# Editing a nanobody against a cyanobacterial GST C-terminal domain-containing protein

The target is a GST C-terminal domain-containing protein from Cyanobacteriota, possibly just one domain of it. The site is mostly helical and mixes acidic side chains with hydrophobic patches.

Target sequence: MSNLYEILNKIKEAPGIYLGRPSVSDLFMFLMGYEFARSEMDVDLDEEEELFYDSFQPWLQQRLRVLSVSRWAKLIMLSCHDEKAGFDKFFFLLDEFRQQARQQVA

Starting nanobody (VHH): QWQLVESGGGLVQAGGSLRLSCTASGFTISKYRMGWYRQTAGNEREWVALISAHGFILYADSVKGRFTISRDNAKNTVYLQMNSLKPEDTAVYYCTAGKVKHGYFDTEEYWGQGTPVTVSS

This is the structural model for those sequences.
Amino acid sequence: MSNLYEILNKIKEAPGIYLGRPSVSDLFMFLMGYEFARSEMDVDLDEEEELFYDSFQPWLQQRLRVLSVSRWAKLIMLSCHDEKAGFDKFFFLLDEFRQQARQQVA
Amino acid sequence: QWQLVESGGGLVQAGGSLRLSCTASGFTISKYRMGWYRQTAGNEREWVALISAHGFILYADSVKGRFTISRDNAKNTVYLQMNSLKPEDTAVYYCTAGKVKHGYFDTEEYWGQGTPVTVSS
């Protein structure tokens, strides 16, 4: 399991500890900071991490049928009333994305 | 020094097929998301297809089932096989290359000059 998905699993199970609340917008900023730090330290990404950063955004735009180039947290919030609903929807959509990616490259 | 060069465009009758090629020079495509956009006169560029560095593929709804994107990293080339062409597919087709940086999806880094495709009735 990649470092990215290990961290995402921890956050999914205990968002209060890592984010202070279940929030898709706070999750986005957390992941931006996480990746920025690893990039500054020259940490190599594995293939699964590269796939997420390379393809989740355009996949999500297609999946949600939006033309906006807004970042994925804002795209998810377009259909959600609050940040917790967006947080839950992110993990639902992430699972869907990962299943499709495994099916294509299997 | 870098360049993306498209080829394979032309005039074809409706129902016909074309295969576009895009060869990169000055960089290797192996670490890049590759893609195709198209533009009709008087309109903004429209995304058509992408293929990630790891082989994950997405298509615009308007071309699903008719177009196939592929990549050959050894030849530094990406392809767009276009079948069952319609007059609505008439456009200038652009090859693109890009990388997502730091968890941020951004615009394409490299663009080709474009290859015109005309589909007549």

None of these binders has been made or assayed; structures and outcomes alike are computed. Numbering is sequential along each chain, not by an antibody scheme.

At the start, the binder's CDR2 loop sets Phe56 against target Leu51, Ser55, Phe97, Gln100, Ala101 and Gln104. In CDR1, Arg33 forms a salt bridge with target Asp54, while CDR3 reaches target Met32, Ser39, Asp54 and Arg71. Each round edits the incumbent, the best design so far, and is judged against it.

## Round 1: tyrosine 104 to phenylalanine, phenylalanine 105 to leucine

Problem: With these CDR3 edits, is the binder predicted to become less sticky?

Solution: No, about equally sticky, so the incumbent stays. Without its hydroxyl, binder residue 104 keeps target Met32 and trades Arg71 for the greasier Phe28 and Leu31. Binder Leu105 picks up target Arg71, so the exchanges may balance.

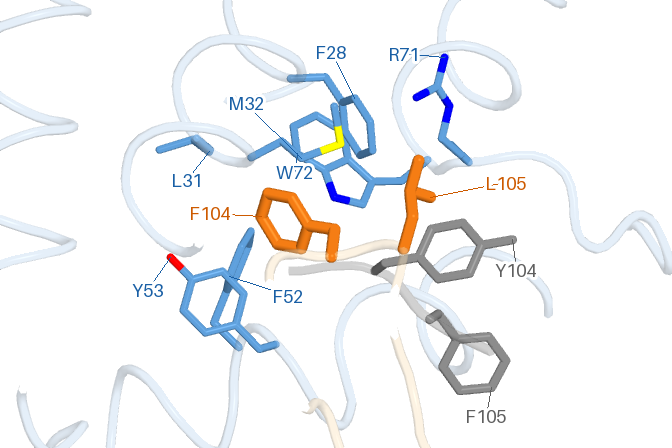
Tyrosine 104 to phenylalanine and phenylalanine 105 to leucine, with old side chains gray, new ones orange, and target residues including Met32 and Arg71 blue. The close-ups each come from a single predicted structure, whose polar contacts are dashed; the text counts only contacts that most of the models share.

## Round 2: glycine 98 to leucine, histidine 102 to asparagine

Problem: Is this pair likely to strengthen binding?

Solution: Yes, predicted binding is far stronger, and the variant becomes the incumbent. In CDR3, Gly98 has no steady partner, whereas Leu98 lies against target Asp54, which loses its salt bridge to binder Arg33. Binder Asn102 still touches target Ser39, without the histidine's hydrogen bond. Leucine may fill space or stiffen the loop, but the edits are not separated.

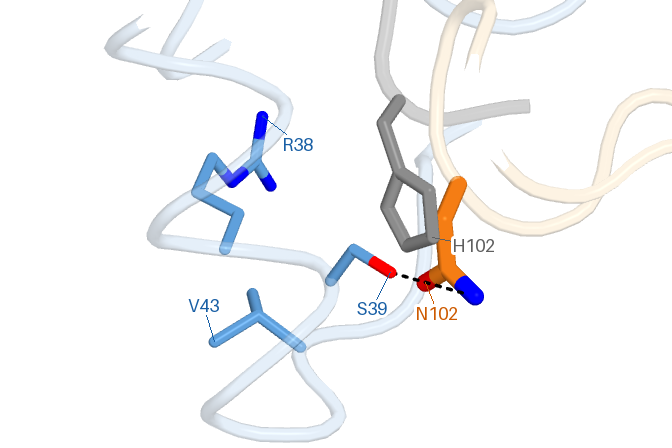
Histidine 102 to asparagine near target Arg38, Ser39 and Val43, with the old binder overlaid on the new pose.

## Round 3: arginine 33 to glutamine, leucine 58 to phenylalanine

Problem: Do these edits reduce how well the binder holds on?

Solution: Yes, the predicted hold is reduced. Binder Gln33 hydrogen-bonds to target Ser55 instead of the Asp54 backbone. The binder shifts, and its Phe58 leaves target Pro58 for a patch including Ser55 and Phe97, both of which binder Phe56 loses. The two CDR2 rings may be competing for one surface.

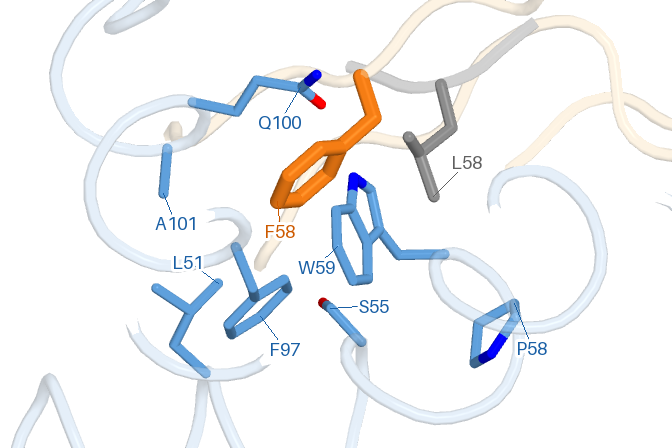
Leucine 58 to phenylalanine beside target Pro58, Trp59 and Phe97.

## Round 4: arginine 33 to alanine, tyrosine 104 to lysine

Problem: Does this variant become less sticky toward the target?

Solution: Yes, far less sticky in the prediction. Binder Ala33 still touches target Asp54 but lacks arginine's hydrogen bond. Binder Tyr104 meets target Met32 and Tyr53 and hydrogen-bonds to Trp72, whereas lysine finds no lasting partner. The binder moves, plausibly because two anchors go together.

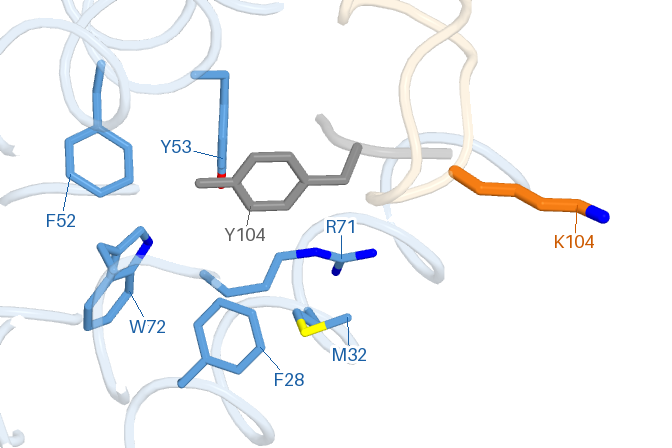
Tyrosine 104 to lysine near target Met32, Tyr53 and Trp72.

## Round 5: valine 100 to lysine, asparagine 102 to leucine

Problem: Are these CDR3 edits likely to strengthen binding?

Solution: No, they are predicted to weaken it. Binder Val100 rests on target Tyr53 and Asp54, while lysine only grazes Glu50 despite their opposite charges. Binder residue 102 moves from target Ser39 to Phe36 as the pose changes. Loose charge attraction may be poor compensation for lost packing.

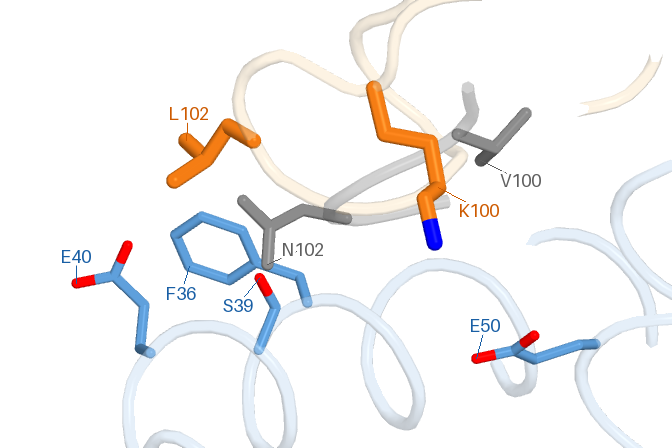
Valine 100 to lysine and asparagine 102 to leucine near target Phe36, Ser39 and Glu50, with the old binder overlaid on the new pose.

## Round 6: arginine 33 to threonine, leucine 98 to tyrosine

Problem: May I ask whether this pair loosens the hold?

Solution: Yes, the computed hold is greatly reduced. Both old side chains press against target Asp54; their replacements only brush it, and the backbone hydrogen bond disappears. The displaced binder also loses packing on target Pro58. Threonine may be too short and tyrosine too bulky.

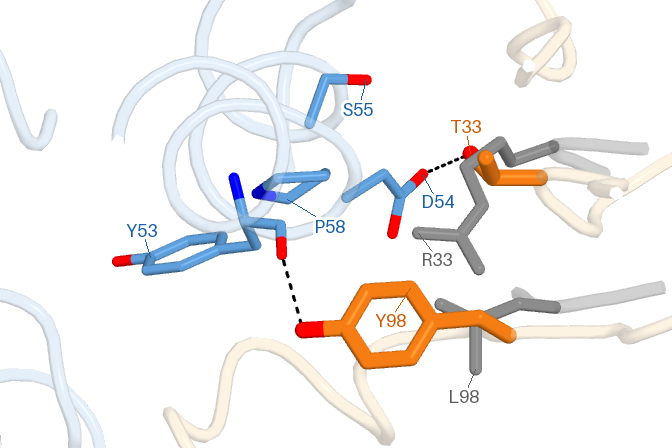
Arginine 33 to threonine and leucine 98 to tyrosine around target Asp54 and Ser55.

## Round 7: phenylalanine 56 to histidine, phenylalanine 105 to isoleucine

Problem: With both phenylalanines replaced, is the binder less sticky?

Solution: Yes, it is predicted to be less sticky. The pose shifts, and binder His56 hydrogen-bonds to target Glu47 but retains only Leu51 from the old patch, which probably suits a less polar ring. Binder Ile105 keeps target Phe36 while losing Met32 and Glu35.

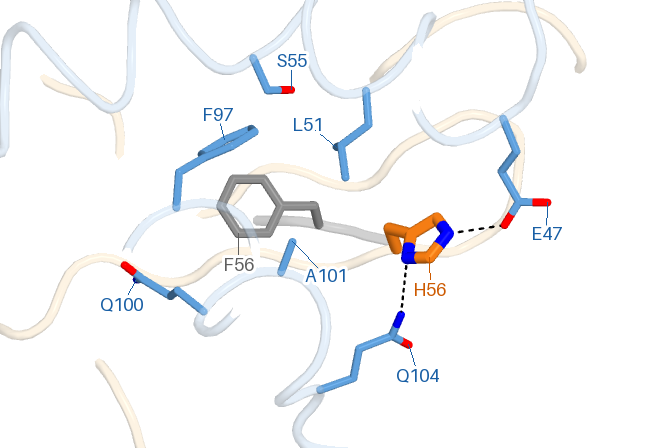
Phenylalanine 56 to histidine among target Glu47, Leu51 and Phe97.

## Round 8: arginine 33 to glycine, phenylalanine 105 to glutamine

Problem: Is stronger binding likely from these edits?

Solution: No, predicted binding is far weaker. The variant cannot be placed reliably on the target, so its contacts are unknown. Presumably it misses arginine's grip on target Asp54, phenylalanine's packing on target Met32, Glu35 and Phe36, or both.

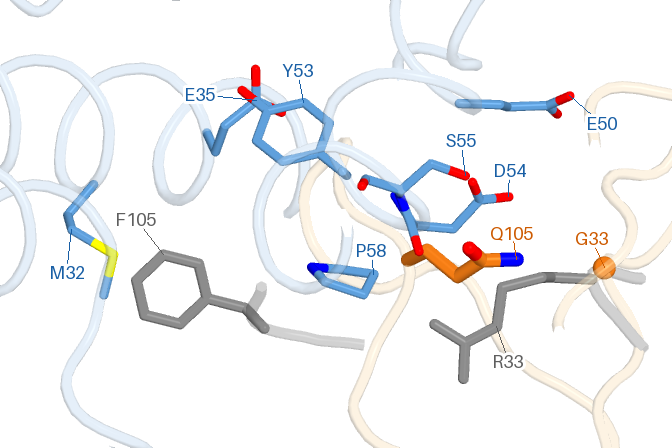
Arginine 33 to glycine and phenylalanine 105 to glutamine near target Met32, Glu35 and Asp54, with the variant overlaid on the earlier pose.

## Round 9: lysine 31 to aspartate, serine 52 to valine

Problem: Does this pair reduce the binder's hold?

Solution: Yes, the modelled hold drops sharply. The contacts explain little: binder residue 31 has no steady partner either way, and residue 52 still skims target Leu51, Asp54 and Ser55. Binder His54 does lose its hydrogen bond to target Glu50, and added negative charge may be unwelcome near this acidic surface.

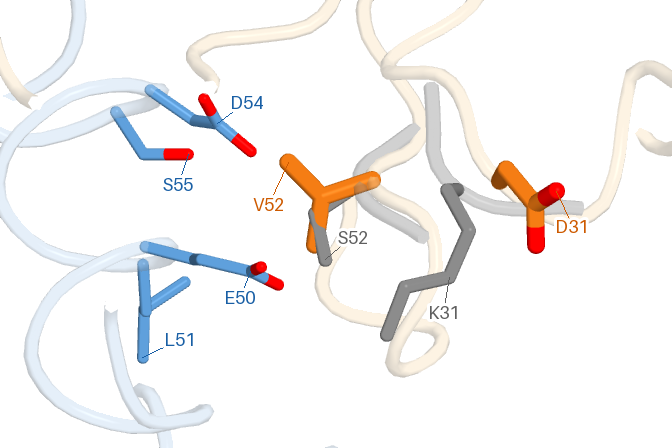
Lysine 31 to aspartate and serine 52 to valine near target Glu50, Leu51 and Asp54.

## Round 10: leucine 50 to isoleucine, tyrosine 104 to isoleucine

Problem: With two new isoleucines, does the binder become less sticky?

Solution: Yes, less sticky by prediction. Binder residue 50 keeps target Pro58, though framework Trp47 loses it. Binder Ile104 retains target Met32 but gives up Tyr53 and the hydrogen bond to Trp72, consistent with having neither ring nor hydroxyl.

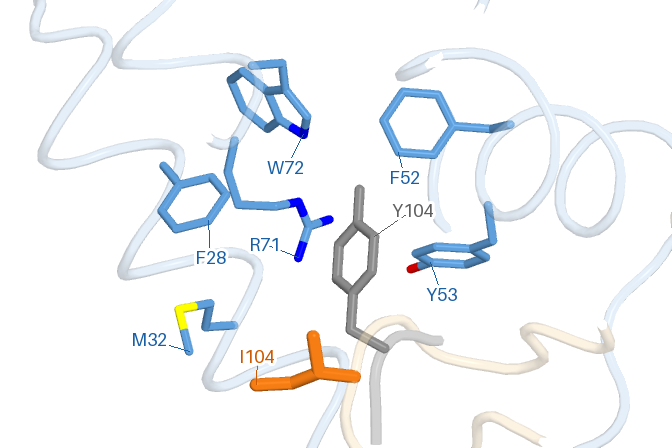
Tyrosine 104 to isoleucine beside target Met32, Tyr53 and Trp72.

## Round 11: histidine 54 to phenylalanine, isoleucine 57 to lysine

Problem: Are these CDR2 edits likely to strengthen binding?

Solution: No, they are expected to weaken it. Binder Phe54 lies against target Glu47 and Glu50 but cannot supply histidine's hydrogen bond to Glu50, a plausible cost. Binder residue 57 keeps its bond to target Gln104, which uses the binder's backbone.

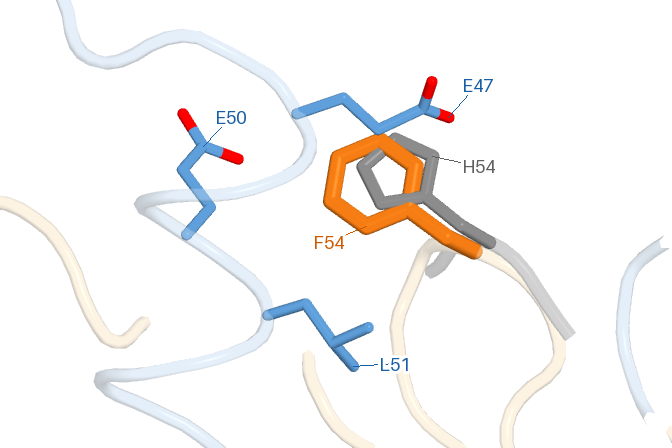
Histidine 54 to phenylalanine beside target Glu47 and Glu50.

## Round 12: phenylalanine 56 to isoleucine, lysine 101 to serine

Problem: Do these edits lessen the hold on the target?

Solution: Yes, the predicted hold is much weaker. Binder Ile56 abandons the ring's patch for target Pro58 and Trp59, while binder residue 101 remains marginal. The binder settles differently, and new polar contacts from its Lys31 and Ser52 apparently cannot repay packing lost at its positions 33, 47 and 56.

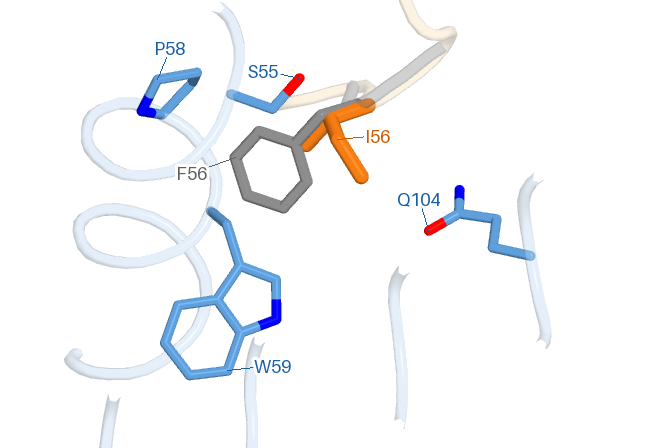
Phenylalanine 56 to isoleucine near target Pro58 and Trp59, with the old binder overlaid on the new pose.

## Round 13: lysine 99 to arginine, asparagine 102 to histidine

Problem: Can you tell me whether this variant is less sticky?

Solution: It is predicted to be stickier, and becomes the incumbent, with Leu98 carried along. Binder Asn102 touches only target Ser39; the restored histidine spans target Arg38, Ser39, Asp42 and Val43 and hydrogen-bonds to Asp42. That broader fit may explain the gain, though binder Arg99, with no steady contact, could help indirectly.

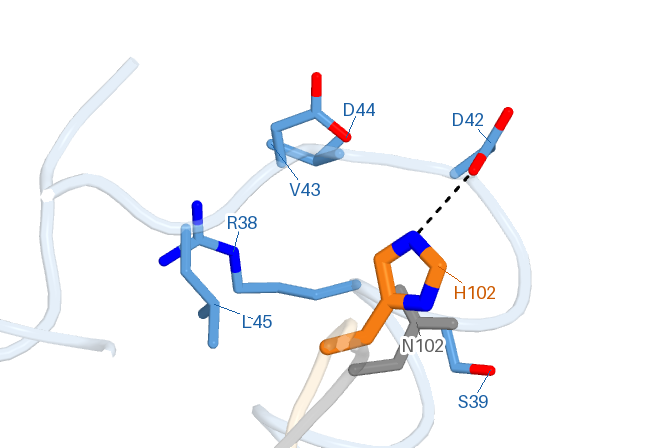
Asparagine 102 to histidine among target Arg38, Ser39, Asp42 and Val43.

## Round 14: phenylalanine 56 to histidine, phenylalanine 105 to isoleucine

Problem: On the new incumbent, is this earlier pair likely to strengthen binding?

Solution: No, predicted binding weakens again. Binder His56 keeps target Leu51 and hydrogen-bonds to the Ala101 backbone, but sheds the remaining packing. Binder residue 105 trades target Met32 for Glu35 and Phe36. A hydrogen bond seems a poor substitute for broad aromatic contact.

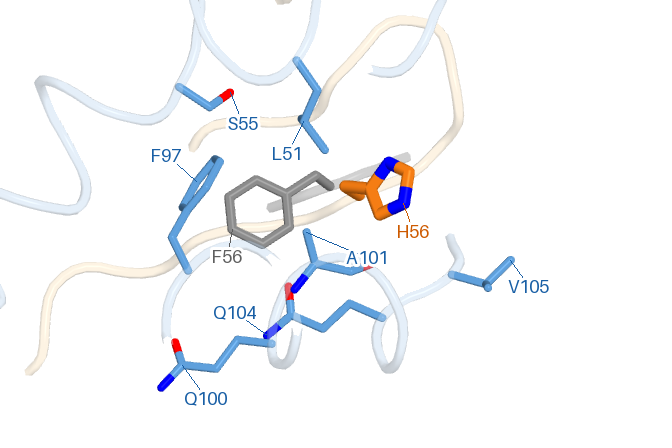
Phenylalanine 56 to histidine near target Leu51, Phe97 and Ala101.

## Round 15: leucine 50 to tryptophan, aspartate 106 to leucine

Problem: Does this pair reduce how well the binder holds on?

Solution: Yes, the computed hold falls steeply. Binder Trp50 still meets only target Pro58, and binder residue 106 loses a faint touch on target Ser39. The binder's Arg33 and Trp47 lose packing on target Asp54 and Pro58 respectively, suggesting that the large indole crowds its neighbours.

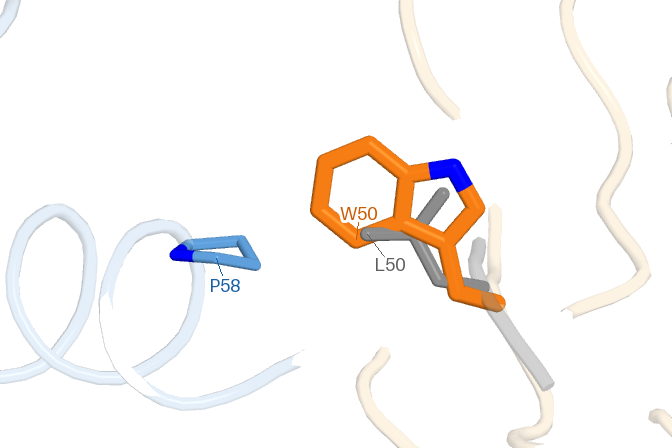
Leucine 50 to tryptophan beside target Pro58.

## Round 16: alanine 53 to serine, phenylalanine 105 to isoleucine

Problem: With these edits, does the binder lose stickiness?

Solution: No, it is predicted to be about as sticky, and the incumbent stays. Binder Ser53 hardly reaches the target. Binder Ile105 exchanges target Met32 for Glu35 and Phe36, adding a backbone hydrogen bond to Glu35. This tolerance suggests that histidine 56 is the main liability in round 14.

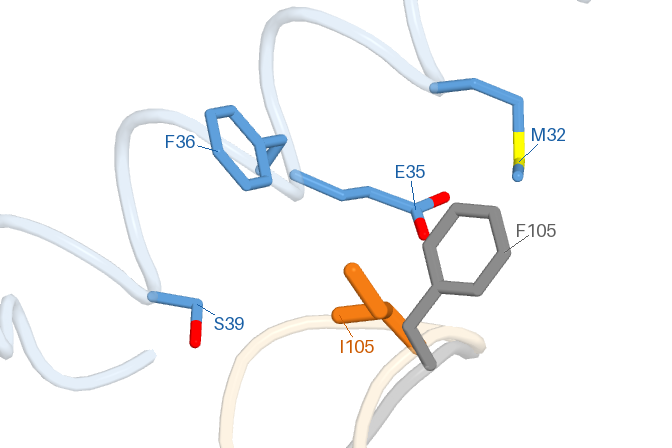
Phenylalanine 105 to isoleucine near target Met32, Glu35 and Phe36.

## Round 17: serine 52 to arginine, leucine 58 to phenylalanine

Problem: Is this CDR2 pair likely to strengthen binding?

Solution: No, modelled binding is far weaker. Binder Arg52 gains a salt bridge to target Asp54 and a hydrogen bond to Ser55, while binder Phe58 again leaves target Pro58 for Ser55 and Phe97. However, binder His54 loses its bond to target Glu50, and binder Phe56 loses target Ser55. The added bulk may disrupt more than it contributes.

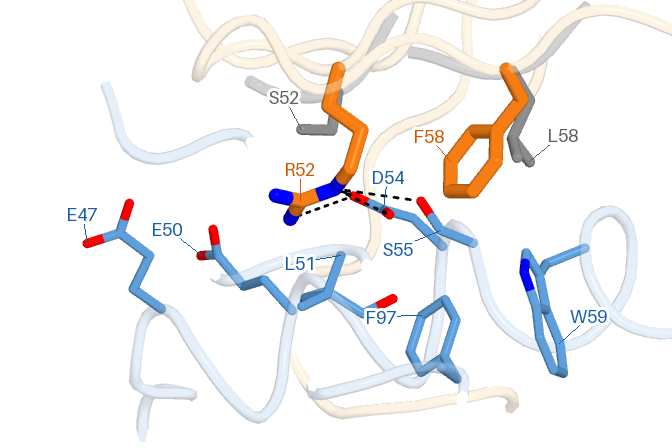
Serine 52 to arginine and leucine 58 to phenylalanine near target Asp54, Ser55 and Phe97.

## Round 18: phenylalanine 56 to isoleucine, tyrosine 59 to threonine

Problem: Do these edits loosen the binder's hold?

Solution: Yes, the predicted hold is greatly reduced. Binder Ile56 reaches target Leu51, Ala101 and Val105 but misses Ser55, Phe97, Gln100 and Gln104, so hydrophobicity alone seems insufficient. Binder residue 59 also loses its backbone hydrogen bond to target Gln62.

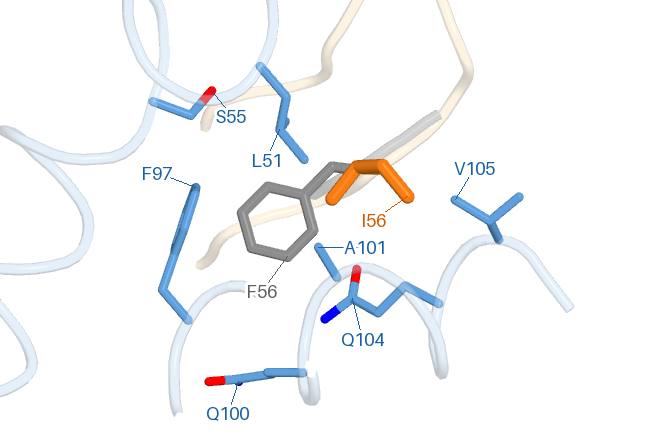
Phenylalanine 56 to isoleucine among target Leu51, Phe97, Ala101 and Val105.

## Round 19: arginine 33 to lysine, tyrosine 104 to phenylalanine

Problem: With this pair, does the binder become less sticky?

Solution: Yes, it is predicted to be less sticky. Binder Lys33 preserves arginine's contacts with target Asp54. Binder Phe104 keeps target Tyr53, loses Arg71, and gains Phe28, Leu31, Met32 and Glu35. These contacts do not explain the decline.

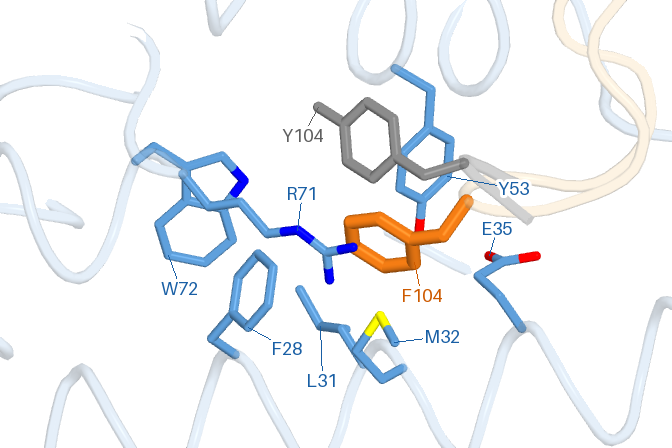
Tyrosine 104 to phenylalanine near target Phe28, Met32, Tyr53 and Arg71.

## The final design

The best design comes from round 13 and is predicted to bind far better than the start, with a confidently modelled interface. Because histidine 102 is restored, its only net edits are glycine 98 to leucine and lysine 99 to arginine.

Final sequence: QWQLVESGGGLVQAGGSLRLSCTASGFTISKYRMGWYRQTAGNEREWVALISAHGFILYADSVKGRFTISRDNAKNTVYLQMNSLKPEDTAVYYCTALRVKHGYFDTEEYWGQGTPVTVSS

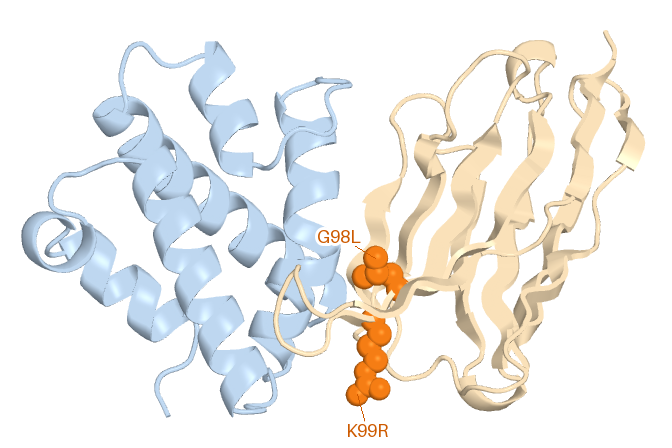
The final complex, with the target pale blue, the binder pale orange, and the side chains that differ from the start as orange spheres.

## What this target wants from a binder

Edits come in pairs throughout, so preferences at single positions are inferences. In CDR2, the predictions favor phenylalanine at 56 for the patch around target Leu51 and Phe97, leucines at 50 and 58 against target Pro58, and a hydrogen-bonding histidine at 54 facing target Glu50. Backbone bonds to target Gln104 and Gln62 support these, as do framework Trp47 on target Pro58 and Gln62 and framework Asp61 paired with target Arg65.

Around target Asp54, the predictions favor binder Arg33 and Leu98. Further along CDR3, they favor Val100 and Tyr104 against target Tyr53, and His102 beside target Asp42. Binder position 105 appears to tolerate other hydrophobic side chains.

The predictions disfavor replacing binder Arg33 or Phe56, even with similar residues, and enlarging binder positions 50, 52 or 58. A new salt bridge or hydrogen bond is no assurance of improvement when existing packing is lost.